# Reshaping a nanobody's contacts with a sensor histidine kinase

Target, a sensor histidine kinase from Flavobacterium (possibly one domain of it): NSRKIAHGLLPPVLDKFGLHAGVEELCLEFNSSKLMSVNYENHVSFDILDNDRHLHVFRILQELMNNSLRHGKATVISILFENDKDGKICYYSDNGIGFDLTKYKNQKGLGMKNIESRVAFLKGTIAMNSSINNGISVVFNF

Starting binder, a nanobody: QVQLQESGGGLVQPGGSLRLSCAASGTTFRYTLTGWYRQAPGKERELVASIASNGIINYAESVEGRFTISRDNVKNTLYLQMNSLKPEDTAMYYCRDLNRNSWGQGTQVTVSS

Here is the predicted structure of the unmutated complex.
Amino acid sequence: NSRKIAHGLLPPVLDKFGLHAGVEELCLEFNSSKLMSVNYENHVSFDILDNDRHLHVFRILQELMNNSLRHGKATVISILFENDKDGKICYYSDNGIGFDLTKYKNQKGLGMKNIESRVAFLKGTIAMNSSINNGISVVFNF
Amino acid sequence: QVQLQESGGGLVQPGGSLRLSCAASGTTFRYTLTGWYRQAPGKERELVASIASNGIINYAESVEGRFTISRDNVKNTLYLQMNSLKPEDTAMYYCRDLNRNSWGQGTQVTVSS
């Protein structure tokens, strides 16, 4: 039953108020650490009836933000949702030290594999750009 | 498609000042994380300053107190005021939209006696 896949794992704000409110709360949590600033812009209307799919977007952002905090030495994270002709698009970036993509993909942890799996579940695509001292730029559609 | 055009570079003596500008089309700086990067000969490109959509600004330690980033949301233009320039500031300076990973072609700043 679909409840086993999604229920019990939904953050309460996302479950009750949808993805936009959930991401706002996530950003506030990271901002409260004072280790970095998270800037969030949303130009998309999210239907709460799609929260099972939107949980995957939430978890992608959560993992990206954790990576920026733990590994990126970033002081700013930017999250931007926009409409695209074929759906919705998320731009995620940080201003940190970045990494060498070829070496990272060979040794990436479960977090990045989980991100790729979630984007695939959403039937979207993901592109990631990073190099030393150039932060990270991620774009995915859903 | 994003197009970023830097201007304002040039040759200046140590202690001098320059103001760099970056005009944008195909993106709106008001809603994005944007910034200035620089690359000196033989060195890695590095972040100089960034400004987020909500106005939060960050500077590299090496330029803090000397450089000021700002944004004109009406003209959709990013600025870098560079004061008290040093020979180590010599580099190609690039404007960047970090969300879209779009770079300008760069403008050269040379600080030489």

Structures and binding effects alike were computed with a structure prediction model; nothing was measured. Residues are numbered sequentially along each chain, not by an antibody scheme.

The modelled site on the target was mostly strand surface, rich in polar side chains such as Ser37, Asn39, Ser78 and Ser93. Glu41, Glu82 and Asp94 added negative charge, Val76, Leu80 and Tyr91 offered patches for packing, and loop residues Asn95, Asn133 and Asn134 lay at the edges. The nanobody met this surface with all three of its variable loops, CDR1 to CDR3. Each round below tested mutations on the current lead, meaning the best design up to that point.

## 1. Round 1: T32S, L98N and N101F

Thr32, in CDR1, made only slight contact with target Leu80. In CDR3, Leu98 packed against Asn95 and its backbone hydrogen-bonded to Ser137, while Asn101 packed against Ser137.

Predicted binding affinity following these three mutations turned out lower, so the starting design remained the current lead. Phe101 spread over Ala127, Asn129, Val138 and Val139, among others, but Asn98 lost the packing on Asn95 and kept only the backbone bond. Broader contact at 101 evidently did not rescue the set, and the round cannot say which mutation did the harm.

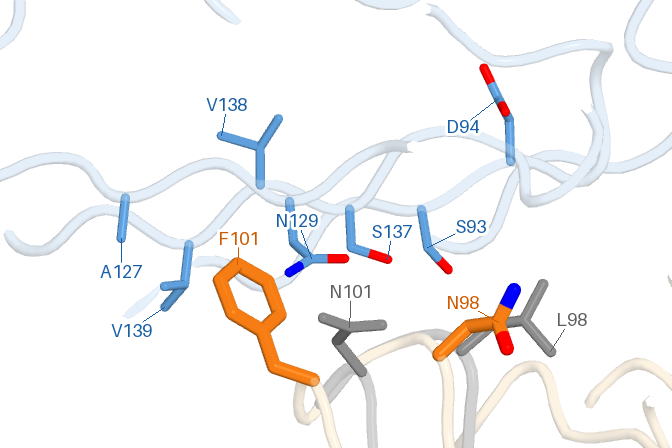
L98N and N101F beside target residues Asn95's neighbours Ser93 and Asp94, and Asn129, Ser137 and Val139, with old side chains gray, new ones orange and target residues blue. Only one of the repeated predictions is pictured each time, with dashes for its possible hydrogen bonds; the discussion ignores those that don't recur across predictions.

## 2. Round 2: S50R

Ser50 sat in CDR2 and made a marginal contact with target Asn95. The mutation replaced a small, neutral side chain with a long, positively charged one.

For S50R, the model expected binding to fall, and by a large margin. The lead was unchanged. No reliable placement of the variant emerged, so its contacts cannot be read; arginine's much greater bulk may have been hard to fit here.

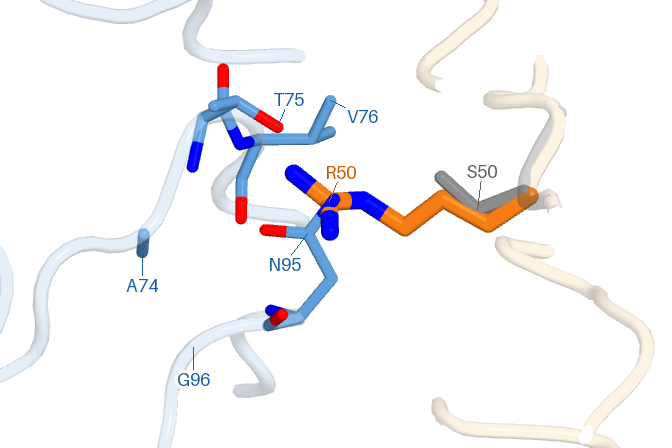
S50R laid onto the earlier design's pose, near target residues Thr75, Val76 and Asn95.

## 3. Round 3: A52P

Ala52, also in CDR2, packed against target Asn39. Proline is somewhat larger and stiffens the backbone.

A52P: no real change in predicted binding, and the mutation was not carried forward. Pro52 still packed against Asn39, although neighbouring Asn54 lost its own packing there. The preserved contact at position 52 is in keeping with the neutral result.

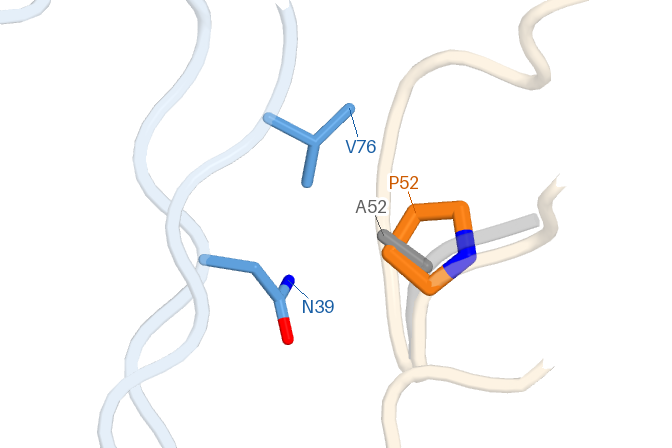
A52P beside target residues Asn39 and Val76.

## 4. Round 4: L98I

Leu98 in CDR3 was tested again, this time alone. It packed against Asn95 and held Ser137 through its backbone; isoleucine has the same size and greasiness in a different shape.

According to the prediction, the L98I variant bound the target about as well as the current lead, which stayed in place. Ile98 gave up the packing on Asn95, but its backbone now hydrogen-bonded to Ser93 as well as Ser137. That exchange may explain the even result.

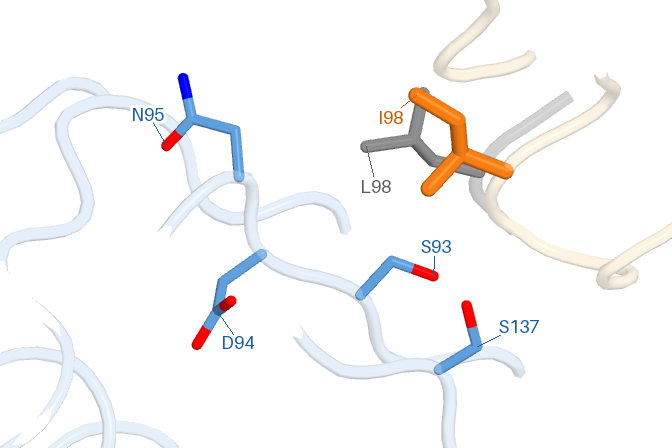
L98I beside target residues Ser93, Asp94, Asn95 and Ser137.

## 5. Round 5: L33M, S50P and L98I

Leu33, in CDR1, packed against target Val76, Ser78 and Asp94. Ser50 touched Asn95 lightly, and Leu98 had the contacts described in the previous round.

In the triple variant, the predicted interaction with the target was greatly weakened, and the lead did not change. The model could not place this variant with confidence, leaving no contacts to interpret. L98I had been neutral alone, which points suspicion toward L33M, S50P or the combination, without separating them.

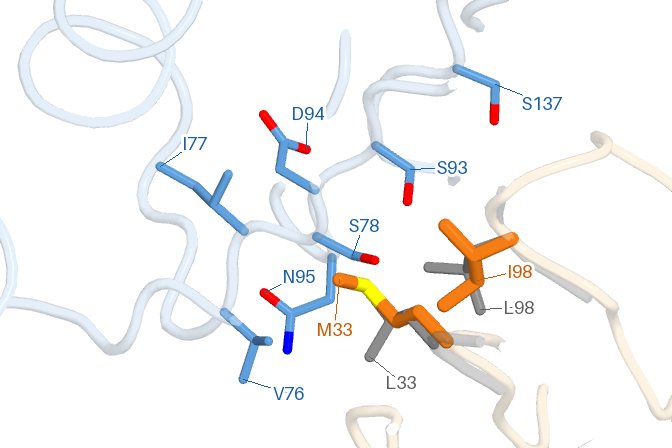
L33M and L98I laid onto the earlier design's pose, near target residues Val76, Ser78, Asp94, Asn95 and Ser137.

## 6. Round 6: L98F

Here Leu98 was exchanged for phenylalanine, a larger, aromatic side chain. The residue being replaced packed against Asn95 and used its backbone to hold Ser137.

With L98F in place, the binder was predicted to outperform the current lead, and the mutation was carried forward. Phe98 kept both contacts, while Ser53 lost its packing on Glu41. The contacts therefore show no clear source for the gain; the larger nonpolar surface of phenylalanine is one possibility.

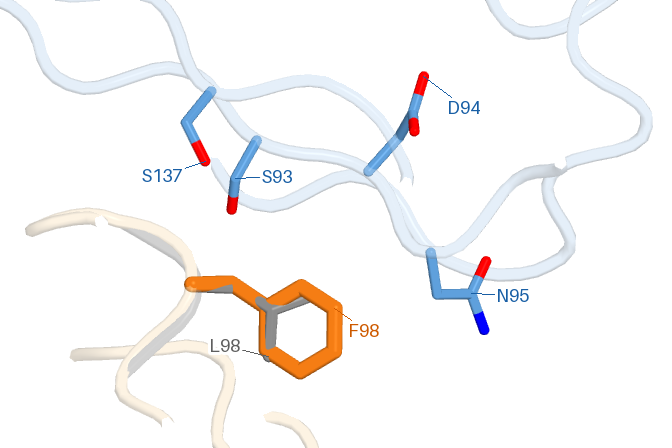
L98F beside target residues Ser93, Asp94, Asn95 and Ser137.

## 7. Round 7: R100L

Arg100, in CDR3, formed a salt bridge with target Glu82 and packed against Tyr91. Leucine could still offer nonpolar contact, but no charge.

Predicted binding affinity following R100L turned out far lower, and the L98F design remained the lead. Leu100 still packed against Tyr91, but the salt bridge was gone. Losing the positive charge opposite Glu82 is the likely reason.

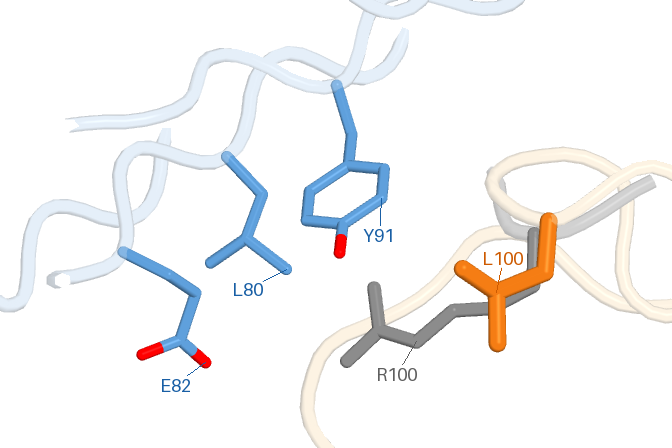
R100L beside target residues Leu80, Glu82 and Tyr91.

## 8. Round 8: T32G

Thr32 in CDR1 made slight contacts with target Ser78 and Leu80. Glycine removed the side chain altogether.

For T32G, the model expected binding to hold at about the same level, so the lead was kept. The backbone of Gly32 hydrogen-bonded to Glu41, and Ser53 also gained a hydrogen bond to that residue. Since Thr32 had contributed little contact, losing its side chain probably cost little.

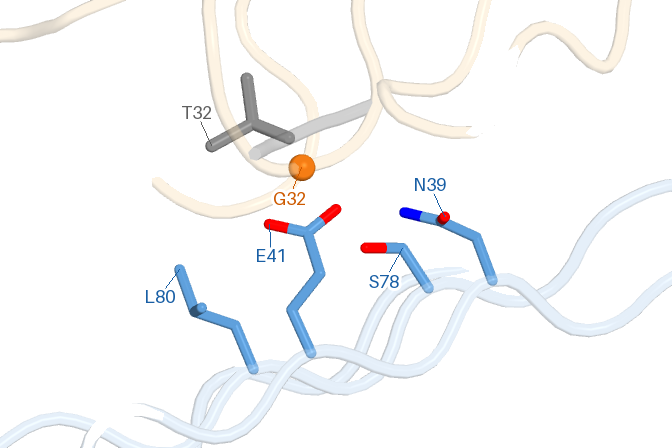
T32G beside target residues Asn39, Glu41, Ser78 and Leu80.

## 9. Round 9: S50D

Ser50 in CDR2 still made only a marginal contact with Asn95. Aspartate is modestly larger than serine and carries a negative charge.

S50D: a better binder, by prediction, and the new lead alongside L98F. Asp50 both hydrogen-bonded to Asn95 and packed against it, and Asn54 gained a hydrogen bond to Ser37. The new polar contact with Asn95 probably contributed to the improvement.

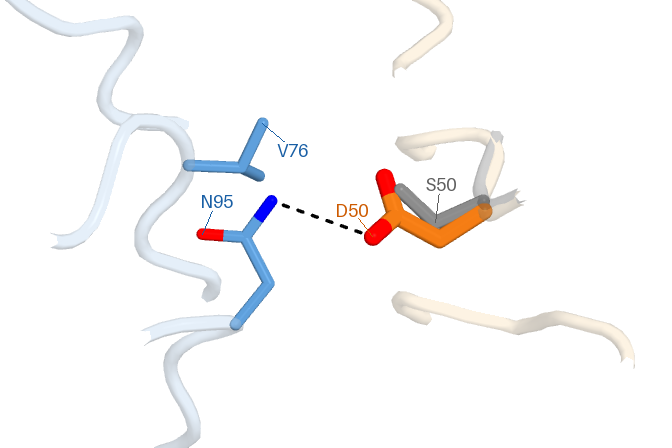
S50D beside target residues Val76 and Asn95.

## 10. Round 10: A52P, I56T and N58Q

All three positions lie in CDR2. In the current lead, Ala52 packed against target Val76, Ile56 lightly touched Ser37 and Val76, and Asn58 lightly touched Thr75 and Asn95.

According to the prediction, the triple variant bound the target about as well as the current lead, and none of its mutations was kept. Pro52 still packed against Val76, and Gln58 retained its light contacts. Asn54 lost its packing on Asn39 and its side-chain hydrogen bonds to Ser37 and Asn39, while the backbone of Ser53 gained a bond to Asn39. Why the balance came out even is not clear from these contacts.

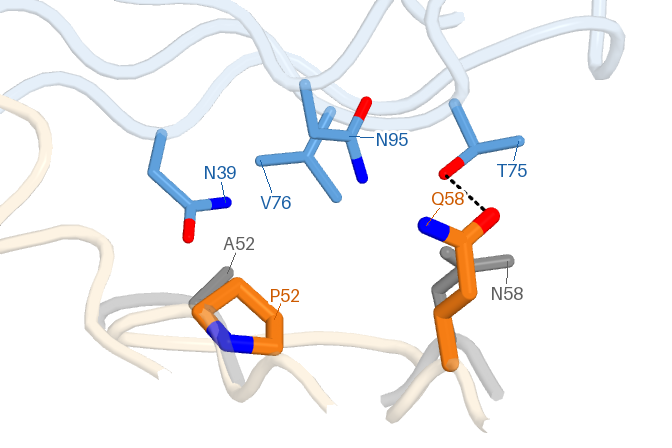
A52P and N58Q beside target residues Asn39, Thr75, Val76 and Asn95.

## 11. Round 11: N54H

Asn54, in CDR2, hydrogen-bonded to target Ser37 and Asn39, made a further backbone bond to Asn39 and packed against it. Histidine is bulkier and has a ring.

In the N54H variant, the predicted interaction with the target was severely weakened, and the lead stood. His54 still packed against Asn39, but every one of those hydrogen bonds was lost. That loss probably mattered, though round 10 showed that part of this network could disappear without an overall penalty when other mutations were present.

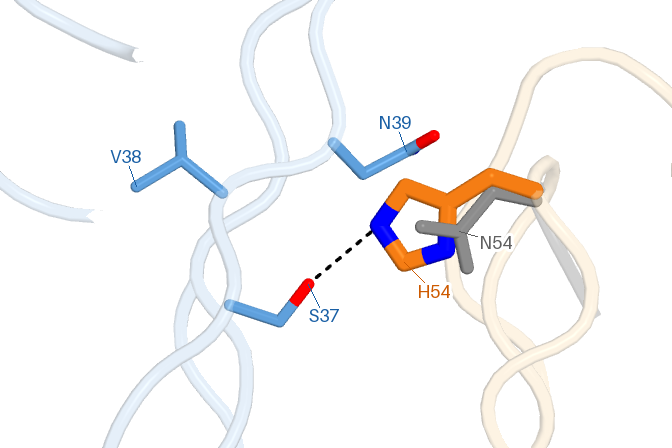
N54H beside target residues Ser37, Val38 and Asn39.

## 12. Round 12: N58Q

Asn58, in CDR2, made light contacts with Thr75 and Asn95. Glutamine keeps the same polar group on a longer side chain.

With N58Q in place, the binder was predicted to match the current lead closely, so the lead was left as it was. Gln58 made the same light contacts with the same two residues, consistent with the similar chemistry of the two side chains.

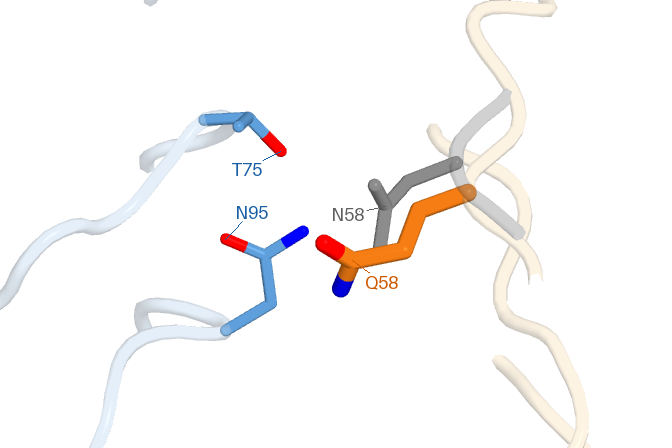
N58Q beside target residues Thr75 and Asn95.

## 13. Round 13: N54S, I56T and F98I

Asn54 held Ser37 and Asn39 through hydrogen bonds, Ile56 touched Ser37 and Val76 lightly, and Phe98 packed against Asn95 with a backbone bond to Ser137. The set shortened the first side chain, made the second polar and removed the aromatic ring from the third.

Predicted binding affinity following these mutations turned out far lower, leaving the lead intact. The variant's pose was too uncertain to supply contacts, and the separate effects cannot be untangled.

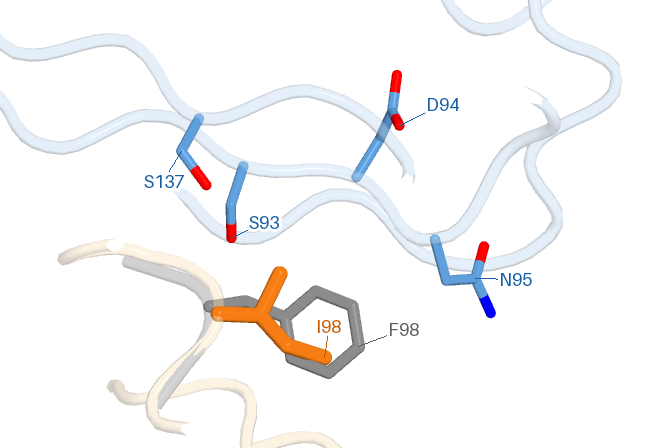
F98I laid onto the earlier design's pose, near target residues Ser93, Asp94, Asn95 and Ser137.

## 14. Round 14: D50S, I56S and N101D

Asp50 hydrogen-bonded to Asn95 and packed against it. Ile56 made light contacts with Ser37 and Val76, and Asn101, in CDR3, packed against Asn129 and Ser137.

For this combination, the model expected binding to fall, and the lead was retained. Ser50 returned to a marginal contact with Asn95, and Asn54 lost its bond to Ser37. Asp101 gained a hydrogen bond to Asn129, which did not offset the decline. Losing Asp50's polar contact may have contributed, but the mutations were not separated.

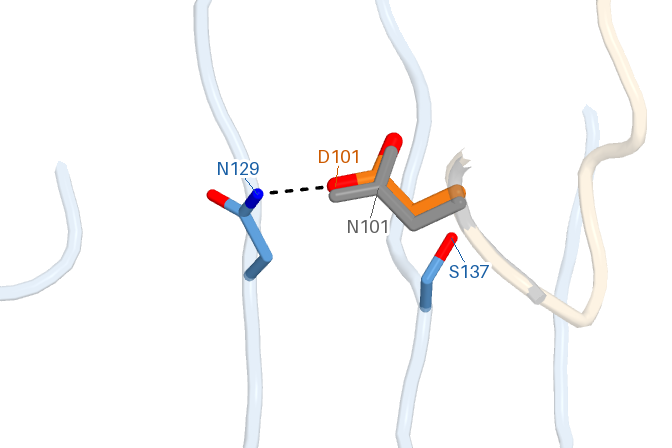
N101D beside target residues Asn129 and Ser137.

## 15. Round 15: A52P, I57T and N58Q

Ala52 packed against Val76 and Asn58 lightly touched Thr75 and Asn95. Ile57, between them and Asp50 in the same CDR2 region, had no steady contact with the target.

The triple variant: a better predicted binder, and the new lead with all three mutations added. Pro52 packed against both Asn39 and Val76, Gln58 now packed against Val76, and Ser53 packed against Glu41. Thr57 still made no steady contact. A52P and N58Q had each been neutral alone, on earlier leads, so the gain may depend on I57T or on the combination; the contacts do not settle it.

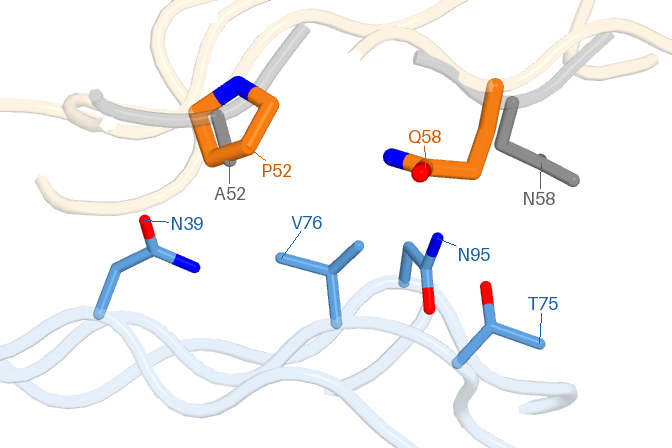
A52P and N58Q beside target residues Asn39, Thr75, Val76 and Asn95.

## 16. Round 16: D50S, P52A and Q58N

This set restored three original CDR2 residues while keeping Thr57. Asp50 hydrogen-bonded to Asn95, Pro52 packed against Asn39 and Val76, and Gln58 packed against Val76.

According to the prediction, the variant bound the target far worse than the current lead, which was kept. Ser50 and Ala52 made only slight contacts, and Ser53 lost its packing on Glu41. Asn58 gained a hydrogen bond to Thr75, but that did not compensate. The broad loss of contact fits the decline, without assigning it to one position.

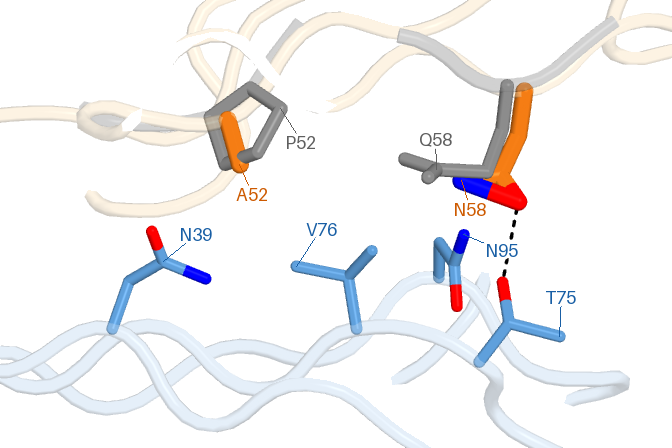
P52A and Q58N beside target residues Asn39, Thr75, Val76 and Asn95.

## 17. Round 17: S53W, R96H and F98Q

Ser53, in CDR2, hydrogen-bonded to Glu41 and packed against it. In CDR3, Arg96 hydrogen-bonded to the backbone of Asn134 and to Ser137, while Phe98 packed against Asn95 and held Ser137 through its backbone.

In this variant, the predicted interaction with the target was drastically weakened, and the lead was unchanged. With no dependable pose, the new contacts remain unknown. The set put a bulky ring in place of a small polar residue and removed the aromatic ring at 98, but the harm cannot be apportioned.

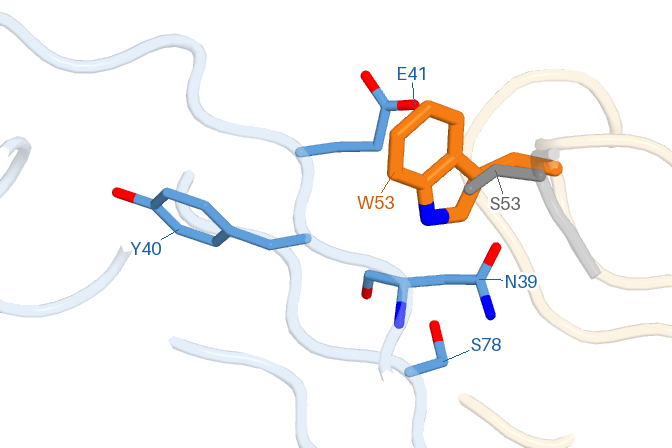
S53W laid onto the earlier design's pose, near target residues Asn39, Glu41 and Ser78.

## The final design and what the site favors

The best design overall was the round 15 variant, carrying S50D, A52P, I57T, N58Q and L98F. It was predicted to bind far better than the starting nanobody.

Final binder: QVQLQESGGGLVQPGGSLRLSCAASGTTFRYTLTGWYRQAPGKERELVADIPSNGITQYAESVEGRFTISRDNVKNTLYLQMNSLKPEDTAMYYCRDFNRNSWGQGTQVTVSS

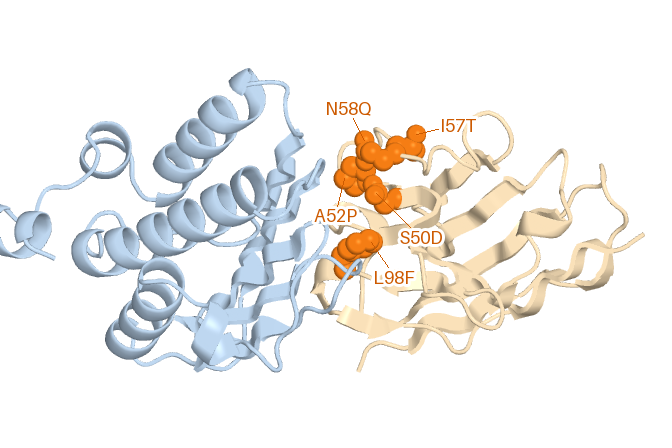
The whole final complex, with the target pale blue, the binder pale orange and the side chains that differ from the start shown as orange spheres.

The predictions favored a binder that answers this polar surface with matched polar and charged groups, supported by a few packing contacts. The clearest single lesson was at position 100: keep a positive charge facing target Glu82, because leucine preserved packing on Tyr91 yet fared far worse. At position 50, a compact acidic side chain that can hydrogen-bond to Asn95 was favored over serine, while arginine was strongly disfavored.

At position 98, phenylalanine was favored over leucine, and isoleucine matched leucine when tested alone. The polar replacements, asparagine and glutamine, appeared only in losing combinations, so caution about them is reasonable but unproven. At position 54, asparagine was preferable to histidine, probably for its hydrogen bonds to Ser37 and Asn39; serine was tested only within a failed set.

Proline at 52, threonine at 57 and glutamine at 58 were favored as a group, not as individually proven improvements. Position 32 tolerated glycine, suggesting a minor role for its side chain. Ser53 facing Glu41, and Arg96 facing Asn134 and Ser137, are sensible contacts to preserve, though their replacements were never tested separately. Above all, the predictions advise against trading a specific polar contact for bulk or extra surface alone.